# Reshaping a nanobody against a plasmid stabilization protein

The starting design is a 124-residue nanobody (VHH) for which the model finds no reliable seat on its target, a plasmid stabilization system protein from Cyclobacteriaceae. All structures and outcomes here are computed predictions, plausible but unconfirmed by measurement.

Target sequence: MDYEVIWTDRAFRSFEEICDYLFNFFGEKELEKFINRANSLIETIALDPRIFKKLEGREHVHHGFLHQNTTLFYKVNENEKRVYLLLFWDNRQNPFRLGLEIN

Starting nanobody: QVQLQESGGGLVQAGESLRLSCAASGGTDIKYSAGWFRQAPGKEREFVASINGDGDLGYAMDFVKGRFTISRDNSKNTLYLQMNSLKPEDTAVYYCAAQKGNLISITSDSYDYWGQGTQVTVSS

Computed backbone of the complex, before any changes:
């Protein structure tokens, strides 16, 4: 039984920005790896959204790591059986803006 | 058995627009993600854009971003590629492709179903 995954506009834009960054600076192979890791992480979250730690101070917001530089923030609505993807964050792109991207 | 048919290709001048369509038939209730690939003469097939099965996540490669937009209308089982500001280097045969599931991919090997292709030619 899977949770329904909902992409917010912010999650879509941040995903797209990371994809563009990775392709432009590291090429197609690194982009492909990122997309595969994101797919796998999202599938894992849809099966068990409580598998990753909650964000301190934010009820119902969780975060999971794609790899050492990239984090996915998401919110769980248990009543709806939905997971809302909030933000993909990559340190290599914007290391000092995390507080501004999470609402 | 999913069958895909592209349409909307043709000859245009640089700077003009085209909209490609890809009609899907023979599908079931199974959700399909989809993409567009292109192949210029003498070159390998390259990824252009992909959209997930729900239609709420699309990604286009940087060399076409801002110019091409992928979309879908699931009520009509049709995938679209809106191509604006066309350049001579966009000249290629464009293929639509589909795979089961709701996940995007940039790798042609991930796609199980392919259309016949539609020629797009952009003159300078």
């Amino acid at each position: 039984m899977d949770y329904e995954v909902i992409w917010t506009d912010r999650a879509f834009r941040s995903f797209e920005e990371i994809c563009d960054y990775l392709f432009n600076f590291f090429g197609e192979k690194e982009l492909e790896k990122f997309i595969n890791r994101a797919n796998s992480l999202i599938e894992t979250i849809a099966l068990d959204p409580r598998i990753f730690k909650k964000l301190e101070g934010r009820e119902h917001v969780h975060h999971g790591f794609l790899h050492q530089n990239t984090t996915l923030f998401y919110k769980v609505n248990e009543n709806e059986k939905r997971v809302y993807l909030l933000l993909f964050w990559d340190n290599r792109q914007n290391p000092f803006r995390l507080g501004l991207e999470i609402n | 058995q999913v069958q895909l048919q592209e349409s909307g290709g043709g000859l245009v001048q640089a700077g003009e627009s085209l909209r490609l369509s890809c009609a899907a038939s023979g599908g079931t209730d199974i959700k399909y993600s989809a993409g567009w690939f292109r192949q210029a003469p003498g070159k390998e097939r390259e990824f252009v854009a992909s959209i997930n099965g729900d239609g709420d996540l699309g990604y286009a490669m940087d060399f076409v971003k801002g110019r091409f937009t992928i979309s879908r209308d699931n009520s009509k089982n049709t995938l679209y590629l809106q191509m604006n500001s066309l350049k001579p280097e966009d000249t290629a045969v464009y293929y639509c492709a589909a795979q089961k599931g709701n996940l995007i991919s940039i790798t042609s090997d991930s796609y199980d179903y392919w259309g016949q292709g539609t020629q797009v030619t952009v003159s300078s």

Residues are numbered sequentially along each chain, not by an antibody scheme.

## 1. G58T

Problem: What happens when G58T adds a side chain in the binder's CDR2 loop?

Solution: Predicted binding is improved, and this mutant becomes the best design so far. The nanobody now takes a defined position, although T58 only grazes target F12. So light a contact explains little; threonine may instead help by restricting a loop that glycine leaves flexible.

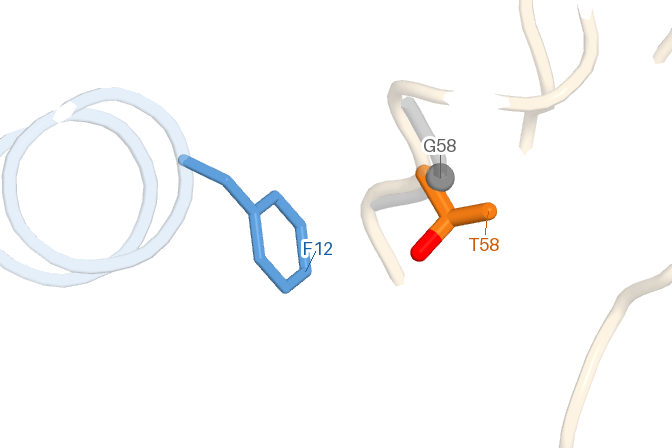
G58T beside target F12, with the old side chain gray, the new one orange and target residues blue. Each close-up shows one of several predicted models, with close polar atoms joined by dashes; the text counts only contacts that most of the models share.

## 2. L57H

Problem: How does the neighboring replacement L57H fare?

Solution: The mutant is far less likely to bind, by the model. Leucine rests against the target's aromatic W7, F12 and F15, whereas with histidine the nanobody cannot be placed reliably. In this setting, a polar ring probably suits that oily patch less well.

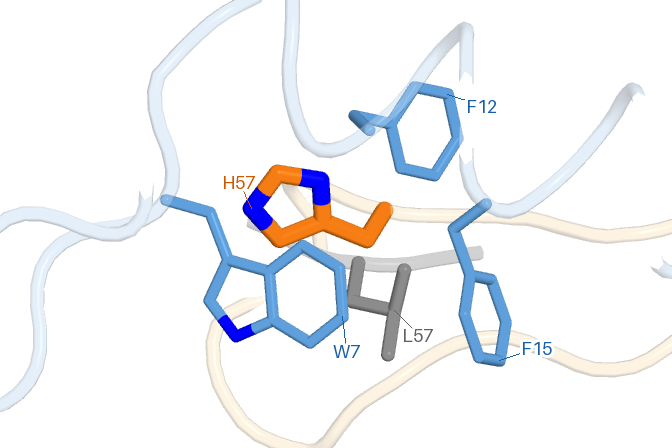
L57H with target W7, F12 and F15.

## 3. I104L

Problem: What does I104L, in the binder's CDR3 loop, do?

Solution: It is predicted to bind more weakly, so isoleucine stays. The backbone hydrogen bond to target N39 survives, but the side chain trades target F15 for I35. The two isomers differ in branching, which suggests that shape matters here.

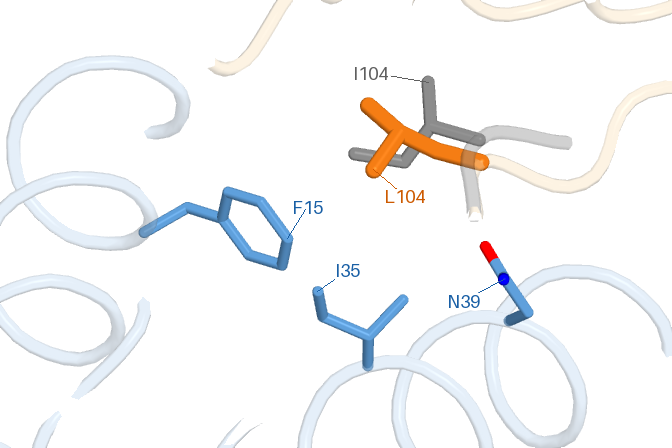
I104L with target F15, I35 and N39.

## 4. D56L

Problem: What follows when D56L removes a charge from CDR2?

Solution: Predicted binding is greatly reduced. Aspartate lies against target W7, and with leucine the model loses track of the complex. Leucine may look like a natural partner for tryptophan, but aspartate often supports loop turns and may do so here.

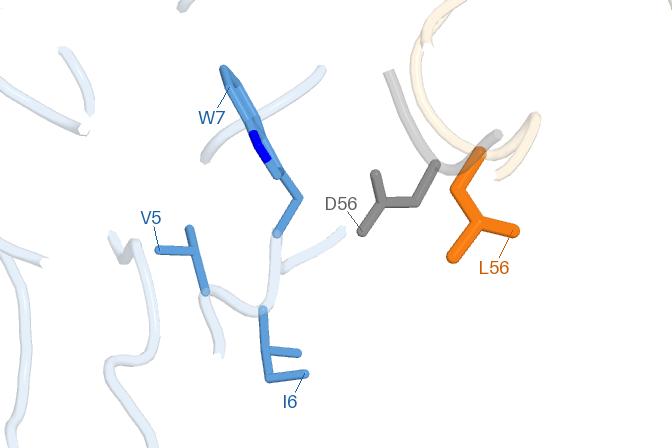
D56L near target V5, I6 and W7.

## 5. L57D

Problem: How does the design respond to a charge introduced by L57D?

Solution: It comes out far behind in the prediction. Leucine's fit against target W7, F12 and F15 gives way to an uncertain placement. Burying a carboxylate among aromatic rings means stripping away its water, a likely reason for the loss.

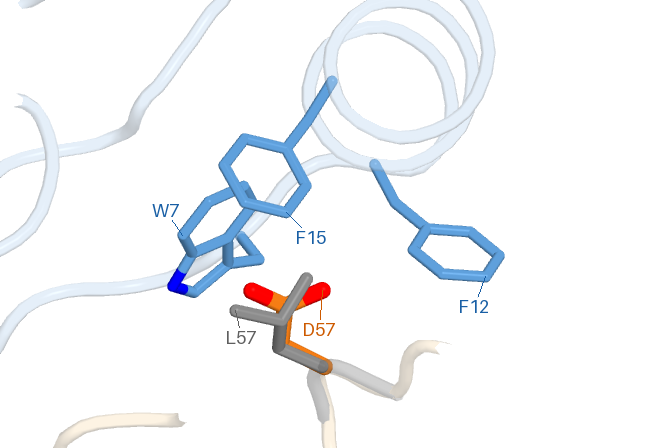
L57D overlaid on the earlier pose, with target W7, F12 and F15.

## 6. D54E/L57Y/I104F

Problem: What comes of enlarging three binder side chains with D54E/L57Y/I104F?

Solution: The mutant is predicted to bind much more weakly. Beforehand, D54 skims target V5, L57 meets the aromatic patch and I104 touches target F15; afterward, no dependable arrangement emerges. The new rings may crowd the interface, but no single replacement can be blamed.

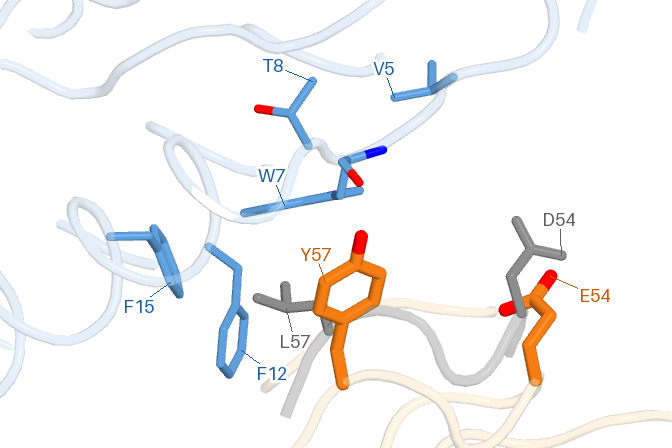
L57Y and D54E with target V5, W7, T8, F12 and F15.

## 7. G101R

Problem: What is the effect of G101R in CDR3?

Solution: The mutant is predicted to bind more tightly, making G58T/G101R the best design so far. Glycine has no lasting contact with the target, while arginine forms a salt bridge to target E43. A long, positive side chain plausibly suits a surface so rich in acidic residues.

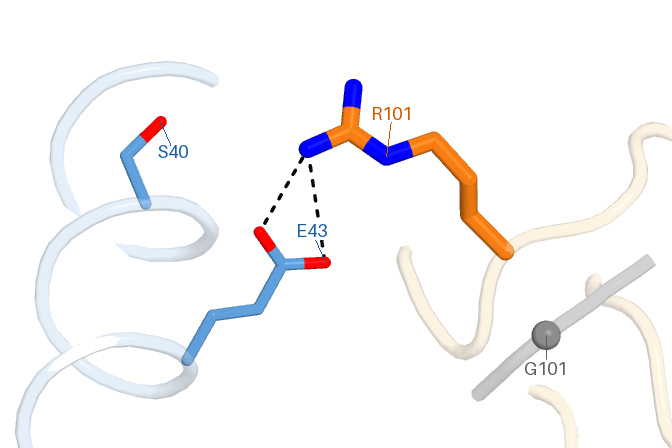
G101R with target S40 and E43.

## 8. I104L

Problem: How does I104L fare now that the binder carries R101?

Solution: Predicted binding is sharply reduced. Isoleucine nestles against target F15 and I35, with its backbone hydrogen-bonded to target N39, but the leucine mutant finds no convincing position. Isoleucine's branching again seems the better match for this arrangement of the loops.

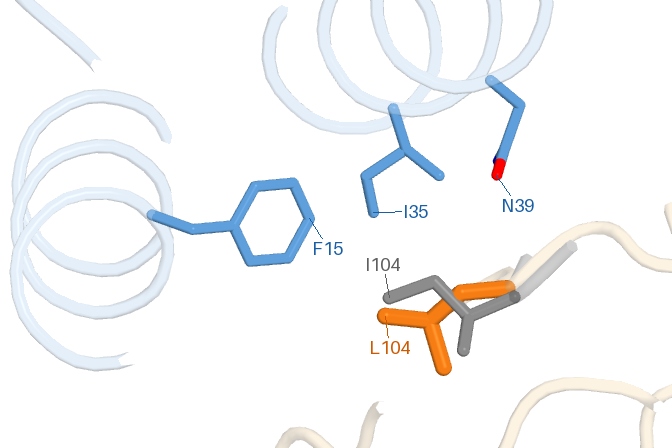
I104L beside target F15, I35 and N39.

## 9. D56L/R101I/I106T

Problem: What does D56L/R101I/I106T, spanning both loops, do?

Solution: The model rates it far less likely to bind and cannot place it with confidence. The replacements remove D56 from target W7, R101 from its bridge to target E43, and I106 from its bed of target E28, L31 and E32. D56L is damaging alone in mutant 4, so the cost of the others is unclear.

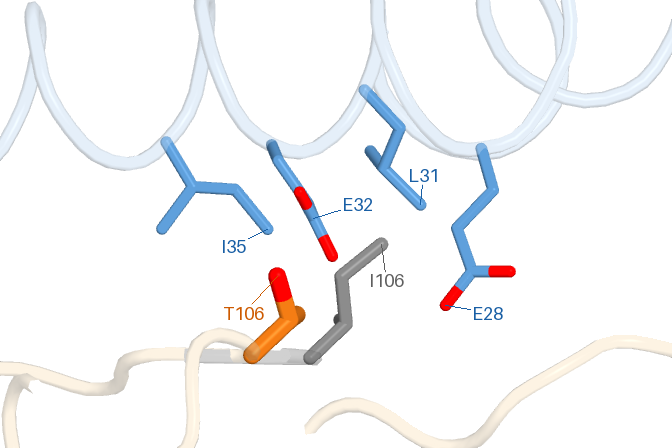
I106T with target E28, L31, E32 and I35.

## 10. L57H

Problem: What happens when L57H is made alongside T58 and R101?

Solution: The mutant comes out behind in the prediction. Histidine keeps contact with target F12 and hydrogen-bonds to target D9, but gives up W7 and F15. The nanobody shifts, so that its N102 hydrogen-bonds to target V5 and W7 and its L103 reaches target I42. Meanwhile binder D56, Y59 and D62 part from target W7, L31 and N24, respectively. The gains apparently do not cover the losses.

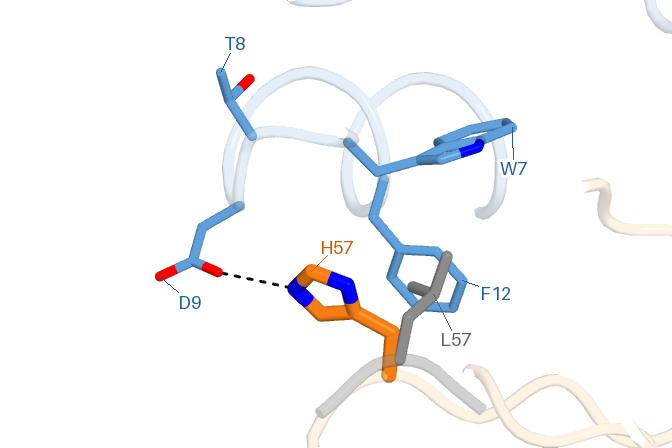
L57H with target W7, T8, D9 and F12, the old binder overlaid on the new pose.

## 11. S110E

Problem: How does S110E, at the edge of the CDR3 contact area, affect the design?

Solution: Predicted binding is reduced. Serine brushes target E32, and glutamate brushes target N36 instead. Binder D62 and I106 gain contact with target F23 and I35, respectively, but binder T107 loses its packing and hydrogen bond with target E32, and binder D56 leaves target W7. Repulsion between the new acid and E32 may be responsible.

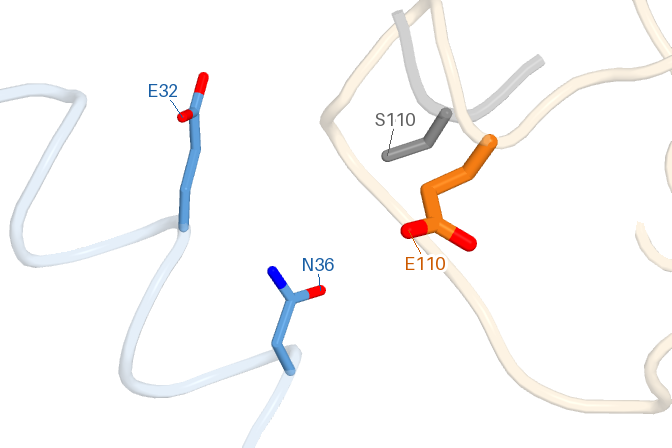
S110E with target E32 and N36.

## 12. Y59I/R101H/I104V

Problem: What results from the smaller side chains of Y59I/R101H/I104V?

Solution: The mutant falls far behind in the prediction, with no settled placement. It gives up a tyrosine that touches target E16, C19 and L31 and hydrogen-bonds to target D20. It also loses the arginine paired with target E43 and shortens the side chain facing target F15 and I35. Any of these could contribute.

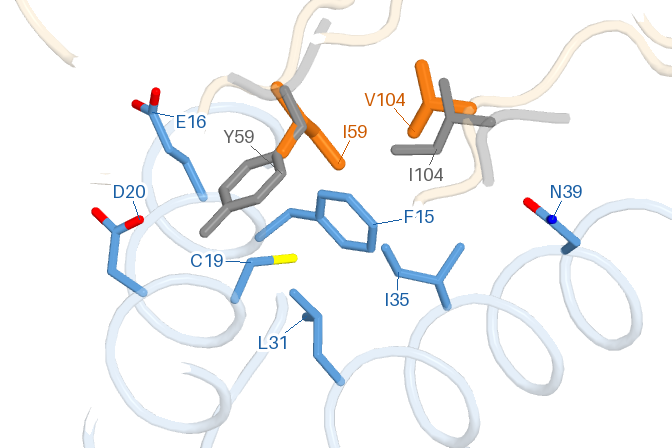
Y59I and I104V with target F15, E16, C19, D20, L31, I35 and N39.

## 13. Y59K

Problem: Binder Y59 sits near acidic target residues, so what does Y59K do?

Solution: It makes the nanobody much less likely to bind, by the model. Lysine could in principle pair with target E16 or D20, yet no trustworthy complex appears. Tyrosine's broad ring, which also covers target C19 and L31, probably supplies a fit that a flexible charged chain cannot.

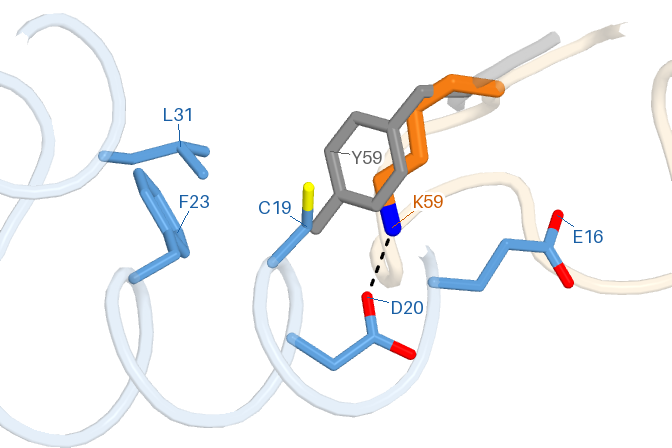
Y59K with target E16, C19, D20, F23 and L31.

## 14. I104A

Problem: What happens when I104A trims this CDR3 side chain to a methyl group?

Solution: The mutant is predicted to bind far more weakly. Alanine keeps target F15 and the backbone bond to target N39, but exchanges target I35 for W7 as the nanobody moves. Binder D56, Y59 and I106 lose their packing with target W7, L31 and E32, respectively. Alanine is probably too small to fill the site.

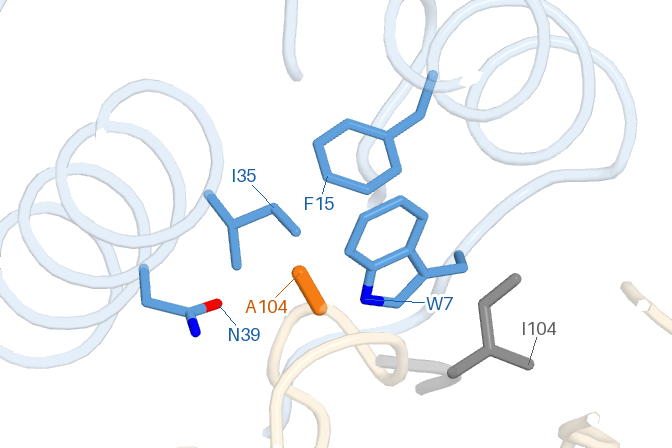
I104A with target W7, F15, I35 and N39, the old binder overlaid on the new pose.

## 15. D56N/Y59F/S110V

Problem: How does the binder fare with D56N/Y59F/S110V?

Solution: Predicted binding is greatly reduced, and the placement becomes uncertain. Phenylalanine lacks the hydroxyl that tyrosine can offer target D20, asparagine removes a charge beside target W7, and valine replaces a polar group near target E32. Their individual effects cannot be separated.

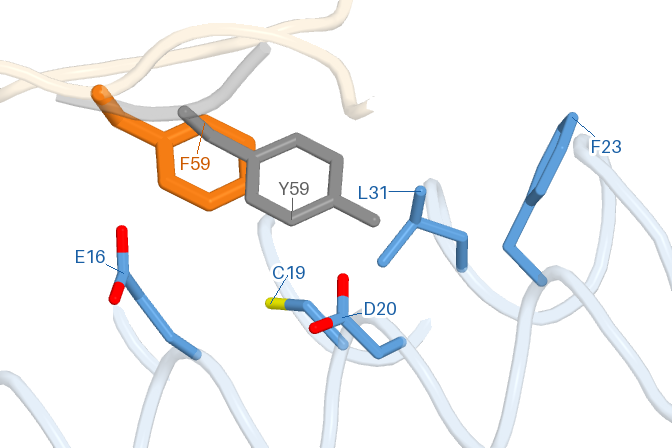
Y59F with target E16, C19, D20, F23 and L31.

## 16. N52V/L57H/I104L

Problem: What does N52V/L57H/I104L, across CDR2 and CDR3, do?

Solution: The mutant comes out ahead in the prediction, and all three replacements are kept. Where N52 only skims target W7, V52 presses against both W7 and F12. H57 leaves target F15 but retains W7 and F12 and hydrogen-bonds to target D9. L104 swaps target I35 for F12, keeping F15 and the backbone bond to N39.

The nanobody also shifts. Its M61 and D62 gain contact with target E28 and F23, respectively, and its N102 hydrogen-bonds to the backbone of target V5. Binder D56 leaves target W7, while binder Y59 lets go of target D20 and L31.

L57H and I104L each lower predicted binding alone. Valine may supply nonpolar contact that lets them settle differently, but N52V is never tried by itself, so the credit belongs to the combination.

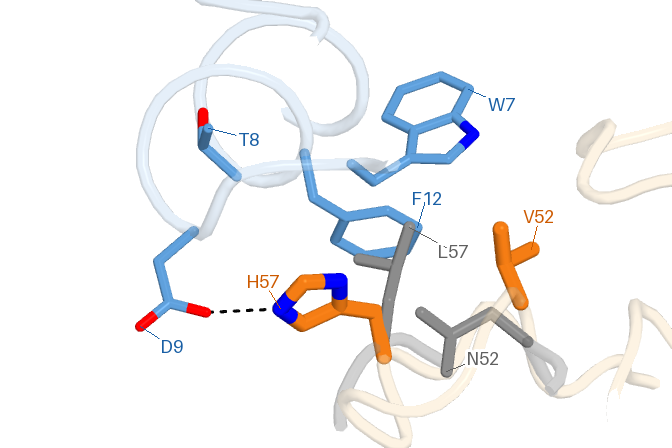
L57H and N52V with target W7, T8, D9 and F12, the old binder overlaid on the new pose.

## The best design overall

The best design carries N52V/L57H/G58T/G101R/I104L. By the model it is far more likely to bind than the starting nanobody, and its interface is predicted with moderate confidence.

Final nanobody: QVQLQESGGGLVQAGESLRLSCAASGGTDIKYSAGWFRQAPGKEREFVASIVGDGDHTYAMDFVKGRFTISRDNSKNTLYLQMNSLKPEDTAVYYCAAQKRNLLSITSDSYDYWGQGTQVTVSS

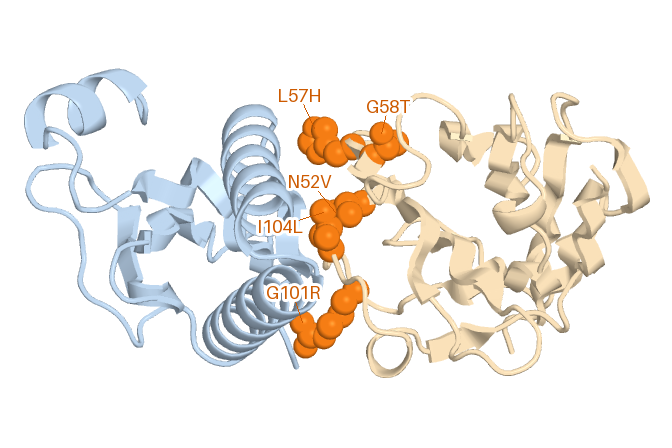
The whole final complex, with the target pale blue, the binder pale orange and side chains that differ from the start as orange spheres.

## What this target wants from a binder

The predictions favor close coverage of the target's aromatic W7, F12 and F15, provided by binder V52, H57 and L104 together, with histidine also bonding to target D9. Outside that combination, they prefer leucine at binder position 57 and isoleucine at 104. Branched nonpolar side chains extend the interface, with binder L103 against target N39, I42 and E43, and binder I106 against target L31, E32 and I35. Binder Y59 lays its ring on target E16 and C19, and threonine is favored over glycine next door at 58.

Polar contacts surround this core. Binder N102 hydrogen-bonds to target V5 and W7, and the backbone at 104 to target N39. Positive side chains meet the target's acids: binder R101 pairs with target D2 in the final pose, having earlier paired with E43, and framework K65 pairs with target D20.

The predictions argue against an acid at binder position 57 or 110, lysine at 59, leucine at 56 and alanine at 104. They also favor judging replacements around the aromatic patch as a set, since those that lose separately can be part of a better combination.